# Nanobody mutations against the U2 B'' RRM domain

The target was the RRM domain of the probable U2 small nuclear ribonucleoprotein B'' from Schizosaccharomyces pombe.

Target sequence: NTLYVNNLNDKINKNDLRTALYMLFSTYGTVVDIVALKTPKMRGQAHVVFFDPSAAAIAMKALKNFIFFGKEMKIQYAHS

Starting nanobody, numbered sequentially along the chain: EVQLVESGGGLVQAGGSLRLSCVASGINIEDEFLAWYRQPPGNERDWVATIIGALITYADSVKGRFTVSRDNAKNTLYLQMNSLEPEDTATYYCWDEFKRIWGQGTLVTVSS

A model of the two together, with the target as the first chain:
Amino acid sequence: NTLYVNNLNDKINKNDLRTALYMLFSTYGTVVDIVALKTPKMRGQAHVVFFDPSAAAIAMKALKNFIFFGKEMKIQYAHS
Amino acid sequence: EVQLVESGGGLVQAGGSLRLSCVASGINIEDEFLAWYRQPPGNERDWVATIIGALITYADSVKGRFTVSRDNAKNTLYLQMNSLEPEDTATYYCWDEFKRIWGQGTLVTVSS
């Protein structure tokens, strides 16, 4: 139920990026949390946590090749 | 049917200003994830600015010169372009991220 998102525009303010991701992914289901990390290695990356795993699957399929702030957003299931 | 129609492009001298309009139909722009892109002649389409809810974000190349706004009553998105430079010459497009719909574009030419 958690998606890993990368290739995000890392020039966007972290709070703005979190807000925009929330608004986008909420189209597909209830978003529980969005974690956008600011370290050099984690820049341009975020985790999107859905309440329902089926919503995560729908979002991944629908947002394939999606352009977000001028960059193609890459989505995969988070490892754990 | 969702449609985006840009207008306001034209020929302007460097240092000048233009305001572009993107009139939407079939959607409520207040609820949409909208953006401006531009395509310089012979080049790829470049991101200019995005508006989603109250959030507005600009590409570094236009920050401080361009301003995005919208008029919900007229269902219209605006791009105010000030201090224009020849490098701003492009066809400007309105884009709806949620619907994945482009407008037809409006040409802006900035002469020296």

Every structure, and every judgment that a mutation strengthened, weakened or preserved binding, was computed rather than measured.

## F33K

Carrying F33K, the binder was predicted to attach to the target less firmly. In CDR1, F33 had rested against target F68, whereas the variant could not be placed reliably. A charged amine probably suited that aromatic surface poorly, and the starting design remained the parent sequence.

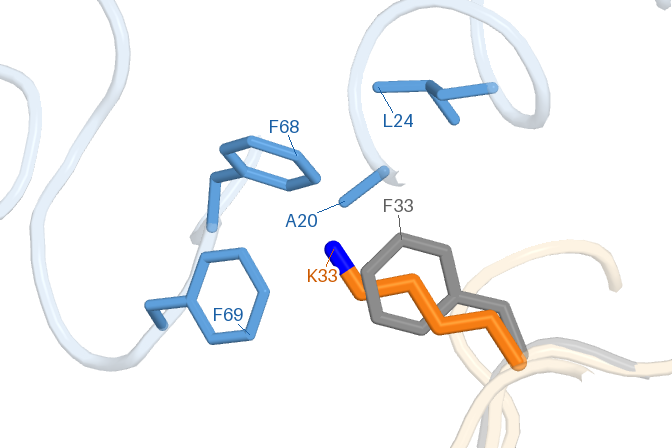
F33K laid onto the parent pose, with the old side chain gray, the new one orange, and target A20, L24, F68 and F69 blue. Only one of the repeated predictions is pictured each time, with dashes for its possible hydrogen bonds; the description keeps to bonds found in a majority of the models.

## I52F+F98L

The I52F+F98L variant's predicted affinity was roughly maintained. In CDR2, I52 had touched target M23, and F52 also reached A20 and L24. In CDR3, L98 kept the contact with target L24 and added F66. These extra hydrophobic contacts brought no net advantage, so neither mutation was kept.

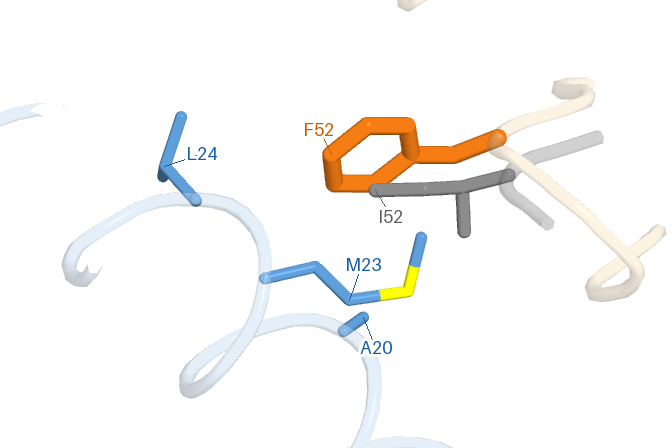
I52F beside target A20, M23 and L24.

## T57S

The T57S variant was predicted to bind about as well as the parent sequence. Serine, which lacks threonine's methyl group, left this CDR2 position touching target F69 but no longer I12. The loss seemed to cost little, and T57 stayed.

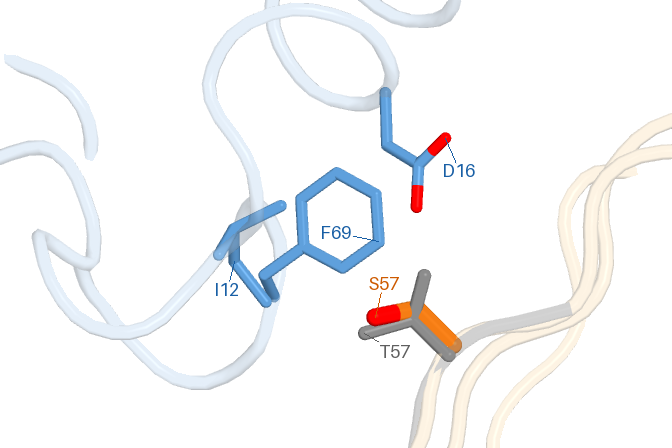
T57S with target I12, D16 and F69.

## F33M

If F33M was made, the binder was expected to bind about equally well. Methionine preserved the contact with target F68, suggesting that a flexible nonpolar chain could replace the ring where a charged one could not. The parent sequence was unchanged.

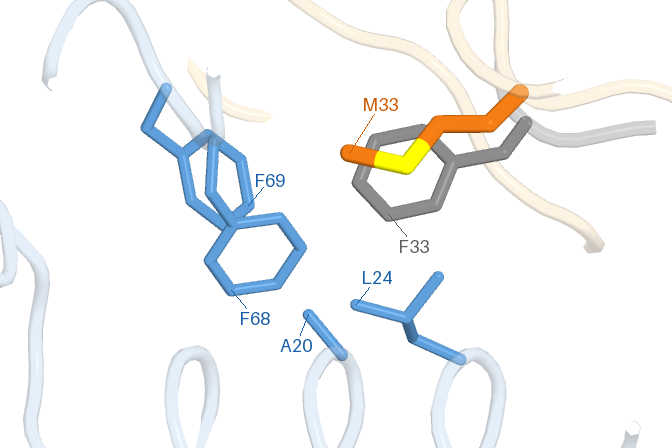
F33M near target A20, L24, F68 and F69.

## F98D+R100P

Carrying F98D+R100P, the binder was predicted to attach less firmly. F98 had leaned on target L24, and R100 had hydrogen-bonded to the backbone of target A62. The variant had no dependable pose and was dropped. Either a charge beside leucine or proline's constraint on CDR3 could have been responsible.

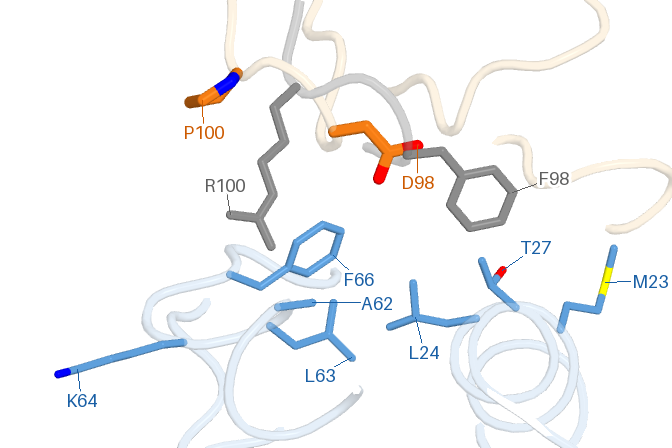
F98D+R100P with target L24, A62, K64 and F66.

## R100P

With R100P alone, computed affinity was roughly maintained. Proline gave up the bond to target A62, and binder F33 lost target F68, while binder I52 and F98 picked up target F68 and F66, respectively. The hydrogen bond thus looked dispensable, pointing to F98D as the likelier problem in the preceding pair. R100 was retained.

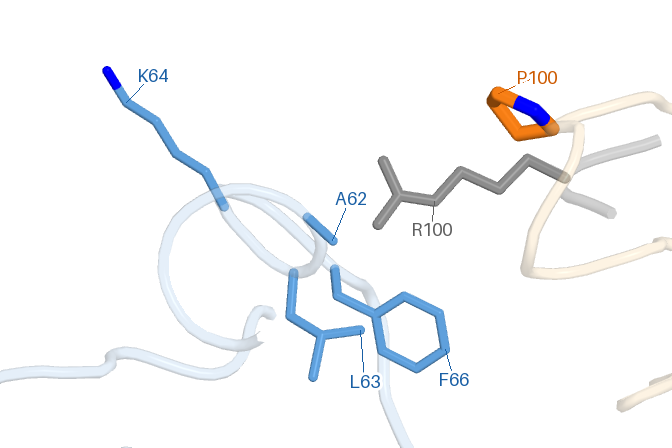
R100P beside target A62, L63, K64 and F66.

## I52Y+A54G

The I52Y+A54G variant was predicted to bind better and became the parent sequence. Y52 spanned target M23 and L24, where isoleucine had reached only M23. Binder F33 gained target F66 and F69, and binder F98 also gained target F66.

Position 54 made no lasting contact before or after. Tyrosine may have covered the target helix more fully, or glycine may have let CDR2 settle differently, but their contributions were not separated.

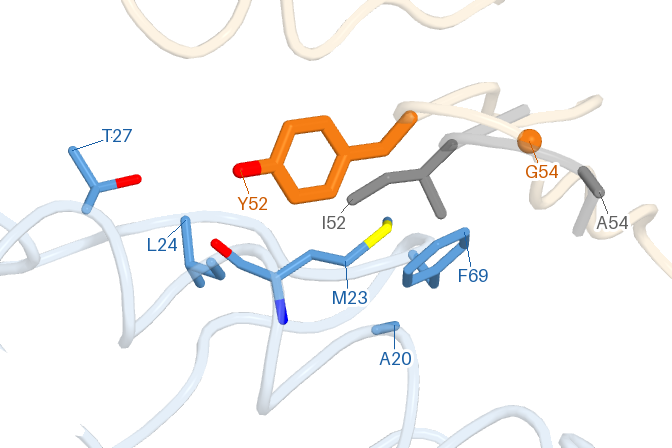
I52Y+A54G with target A20, M23, L24, T27 and F69.

## E97R

If E97R was made, the binder was expected to bind far worse. In CDR3, E97 had lain against target F66 and I67 and hydrogen-bonded to the I67 backbone. No convincing complex emerged with arginine, which is longer and whose side chain donates hydrogen bonds rather than accepting them. Either difference could have mattered, and the mutation was discarded.

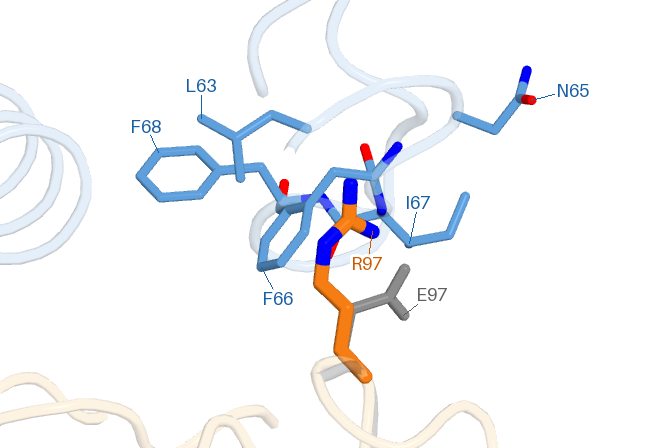
E97R laid onto the parent pose, near target N65, F66, I67 and F68.

## F98W

Carrying F98W, the binder was predicted to attach less firmly. F98 had fitted against target L24 and F66, but the variant's placement was uncertain. Tryptophan's larger ring system may have been too bulky for this spot, and the parent sequence kept F98.

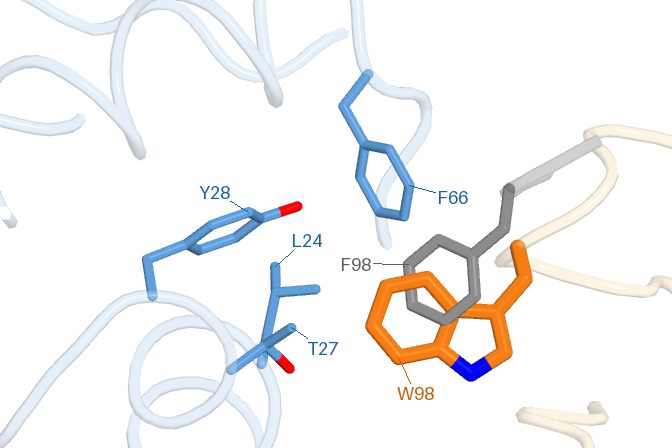
F98W among target L24, T27, Y28 and F66.

## Y52K

The Y52K variant's predicted affinity decreased sharply. Y52 had covered target M23 and L24, and with lysine no trustworthy binding arrangement was found. Trading a broad ring for a charged chain probably left those nonpolar residues poorly matched. Y52 stayed.

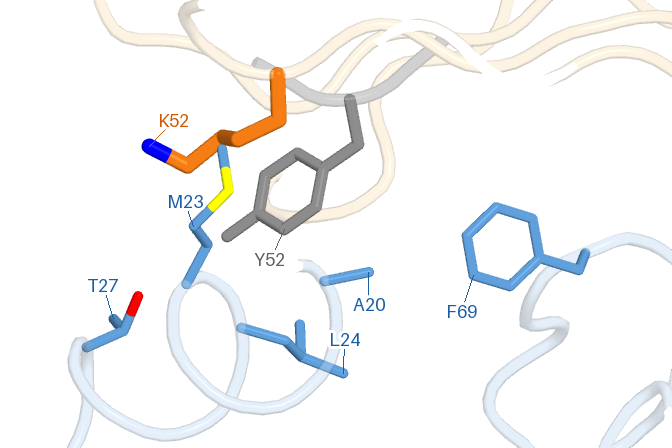
Y52K facing target A20, M23, L24 and T27.

## T57V

The T57V variant was predicted to bind far better and became the parent sequence. Valine touched target I12 and F69, just as threonine had. Elsewhere, binder Y52 gained target F69 and binder L55 lost target A20.

Valine has nearly threonine's shape, with a methyl in place of the hydroxyl, so the benefit plausibly came from removing a polar group from a hydrophobic contact. That reading also fitted the neutral result for serine, which had kept a hydroxyl.

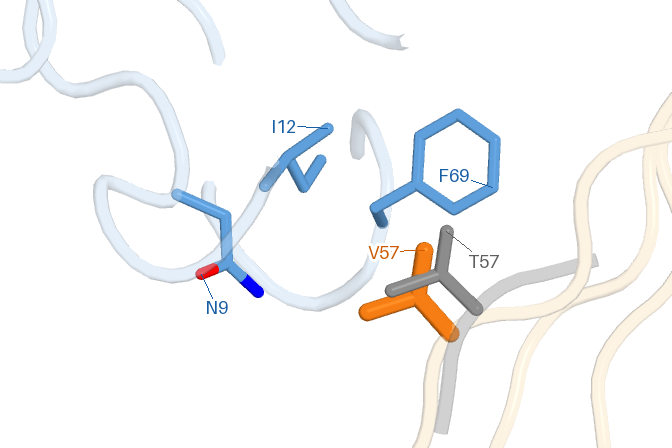
T57V beside target N9, I12 and F69.

## F33W

If F33W was made, the binder was expected to bind worse. Tryptophan kept target F66, F68 and F69 and added L24. However, among other rearrangements, binder Y52 lost target L24 and F69, and binder L55 lost target F69. The larger ring seemed to crowd its neighbors and was not carried forward.

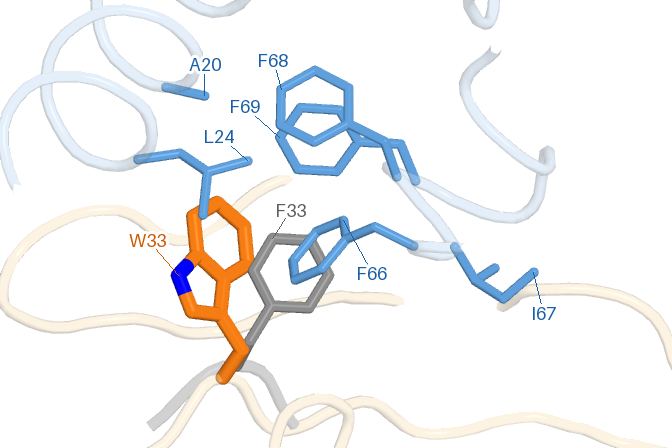
F33W against target L24, F66, F68 and F69.

## L55R

Carrying L55R, the binder was predicted to attach less firmly. In CDR2, L55 had touched target D16 and F69, while arginine formed a salt bridge with D16 and a hydrogen bond to target T19. The pose shifted, however: binder F33 exchanged target F66 and F69 for A20 and M23, and binder Y52 lost target L24. The new polar bonds apparently did not repay the disturbed packing, and L55 stayed.

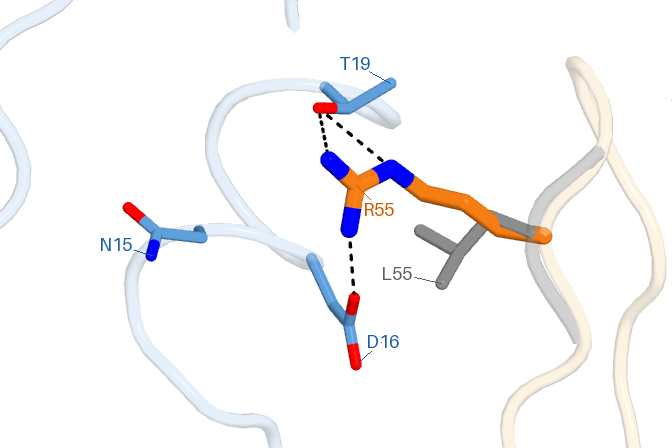
L55R with target N15, D16 and T19, the parent binder laid onto the new pose.

## E97S

The E97S variant's predicted affinity increased, making it the parent sequence. Serine no longer pressed against target I67 but kept the hydrogen bond to its backbone and the contact with target F66. In the binder framework, Y37 gained contact and a backbone hydrogen bond with target G70, and W47 reached target I12, although binder F33, Y52 and L55 all lost target F69. A small polar residue may have let the framework sit closer, consistent with the poor result for arginine.

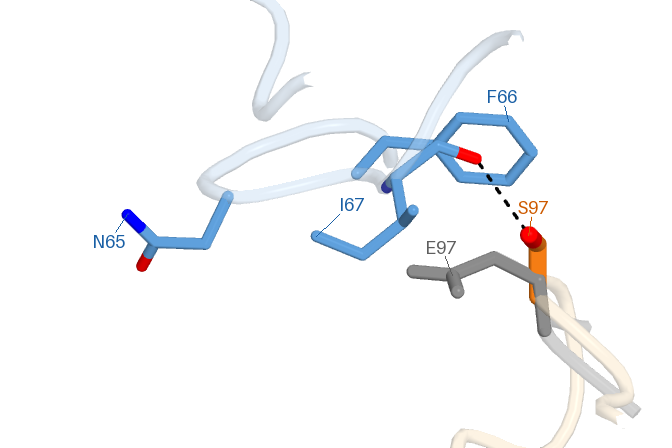
E97S beside target N65, F66 and I67.

## F33W+R100K

The F33W+R100K variant was predicted to bind worse and was set aside. W33 added target A20 and L24, while binder Y52 again lost L24 and binder L55 lost target D16. R100 had bonded to the backbone of target A62 and K64, but lysine held only K64. The pattern echoed F33W alone, though a cost from R100K could not be excluded.

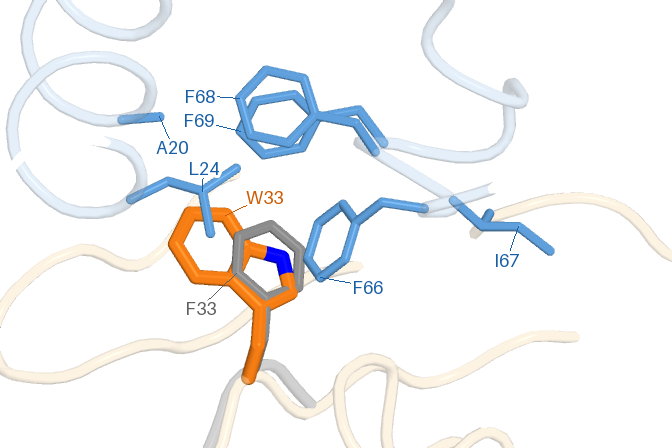
F33W with target A20, L24, F66 and F68.

## T50I+Y52M

If T50I+Y52M was made, the binder was expected to bind far worse. In CDR2, I50 still met target F69, and M52 still met target M23 and L24, but the hydrogen bond that Y52 made to the M23 backbone in this parent was gone. Binder S97 also lost its bond to target I67, and binder V57 lost target I12. The missing tyrosine hydroxyl or added bulk at position 50 could have contributed. Neither mutation was tested alone, and both were dropped.

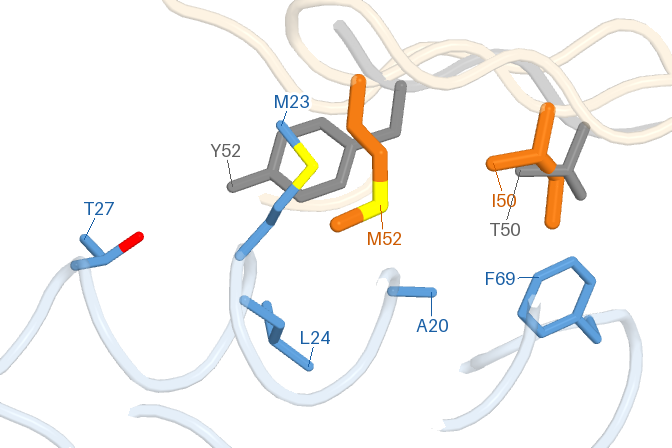
T50I+Y52M near target M23, L24, T27 and F69.

## V57M

Carrying V57M, the binder was predicted to attach less firmly. Methionine touched target I12, D16 and F69 just as valine did, so its own contacts did not explain the result. Further away, binder Y52 left target M23 and L24 for a hydrogen bond to T27, and binder L55 lost target D16. The longer chain may have displaced CDR2, and V57 was retained.

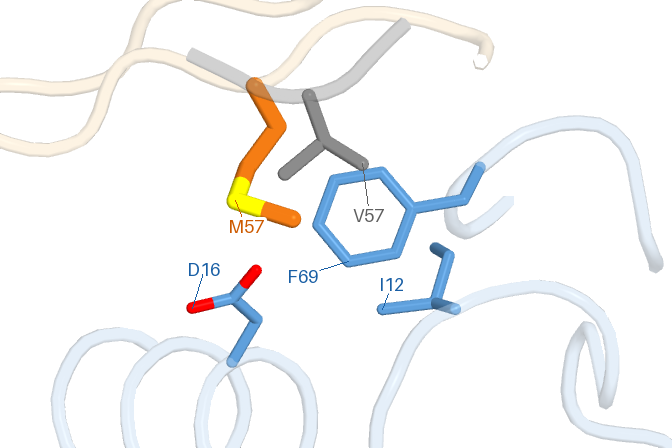
V57M beside target I12, D16 and F69.

## I52Y+A54G+T57V+E97S

The best design carried I52Y+A54G+T57V+E97S. It was predicted to bind far better than the starting nanobody, and its interface was modelled with confidence.

Final sequence: EVQLVESGGGLVQAGGSLRLSCVASGINIEDEFLAWYRQPPGNERDWVATIYGGLIVYADSVKGRFTVSRDNAKNTLYLQMNSLEPEDTATYYCWDSFKRIWGQGTLVTVSS

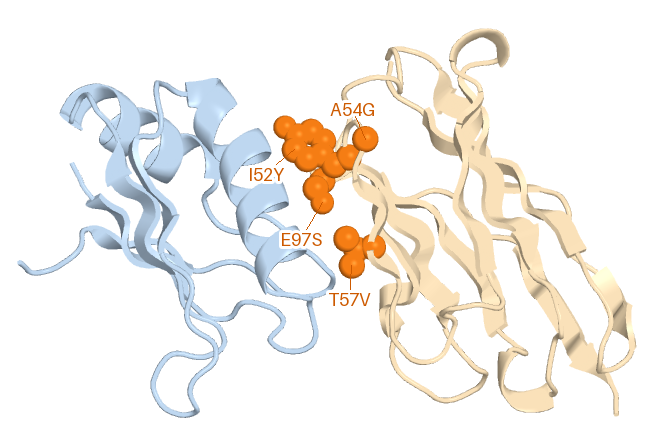
The final complex, with the target pale blue, the binder pale orange and the side chains that differ from the start as orange spheres.

The predictions favored a closely fitted, largely hydrophobic surface over the target's helical M23 and L24 and its loop residues I12 and F66 to G70. On the binder, the clearest preference was for compact, nonpolar valine at 57. Tyrosine at 52, introduced together with glycine at 54, supplied both a ring and a hydrogen bond to the target backbone, while small, polar serine suited 97. Positions 33 and 98 favored hydrophobic side chains no larger than phenylalanine, and leucine was preferred to arginine at 55. Binder Y37, W47, T50 and W95 also met the target loop but were never varied individually, while R100 appeared replaceable in the starting design.

The predictions argued against positive charge at binder positions 33, 52, 55 and 97, tryptophan at 33 or 98, methionine at 57, and probably aspartate at 98. They favored side chains that fitted without displacing their neighbors, even over those that offered extra contacts or a new salt bridge.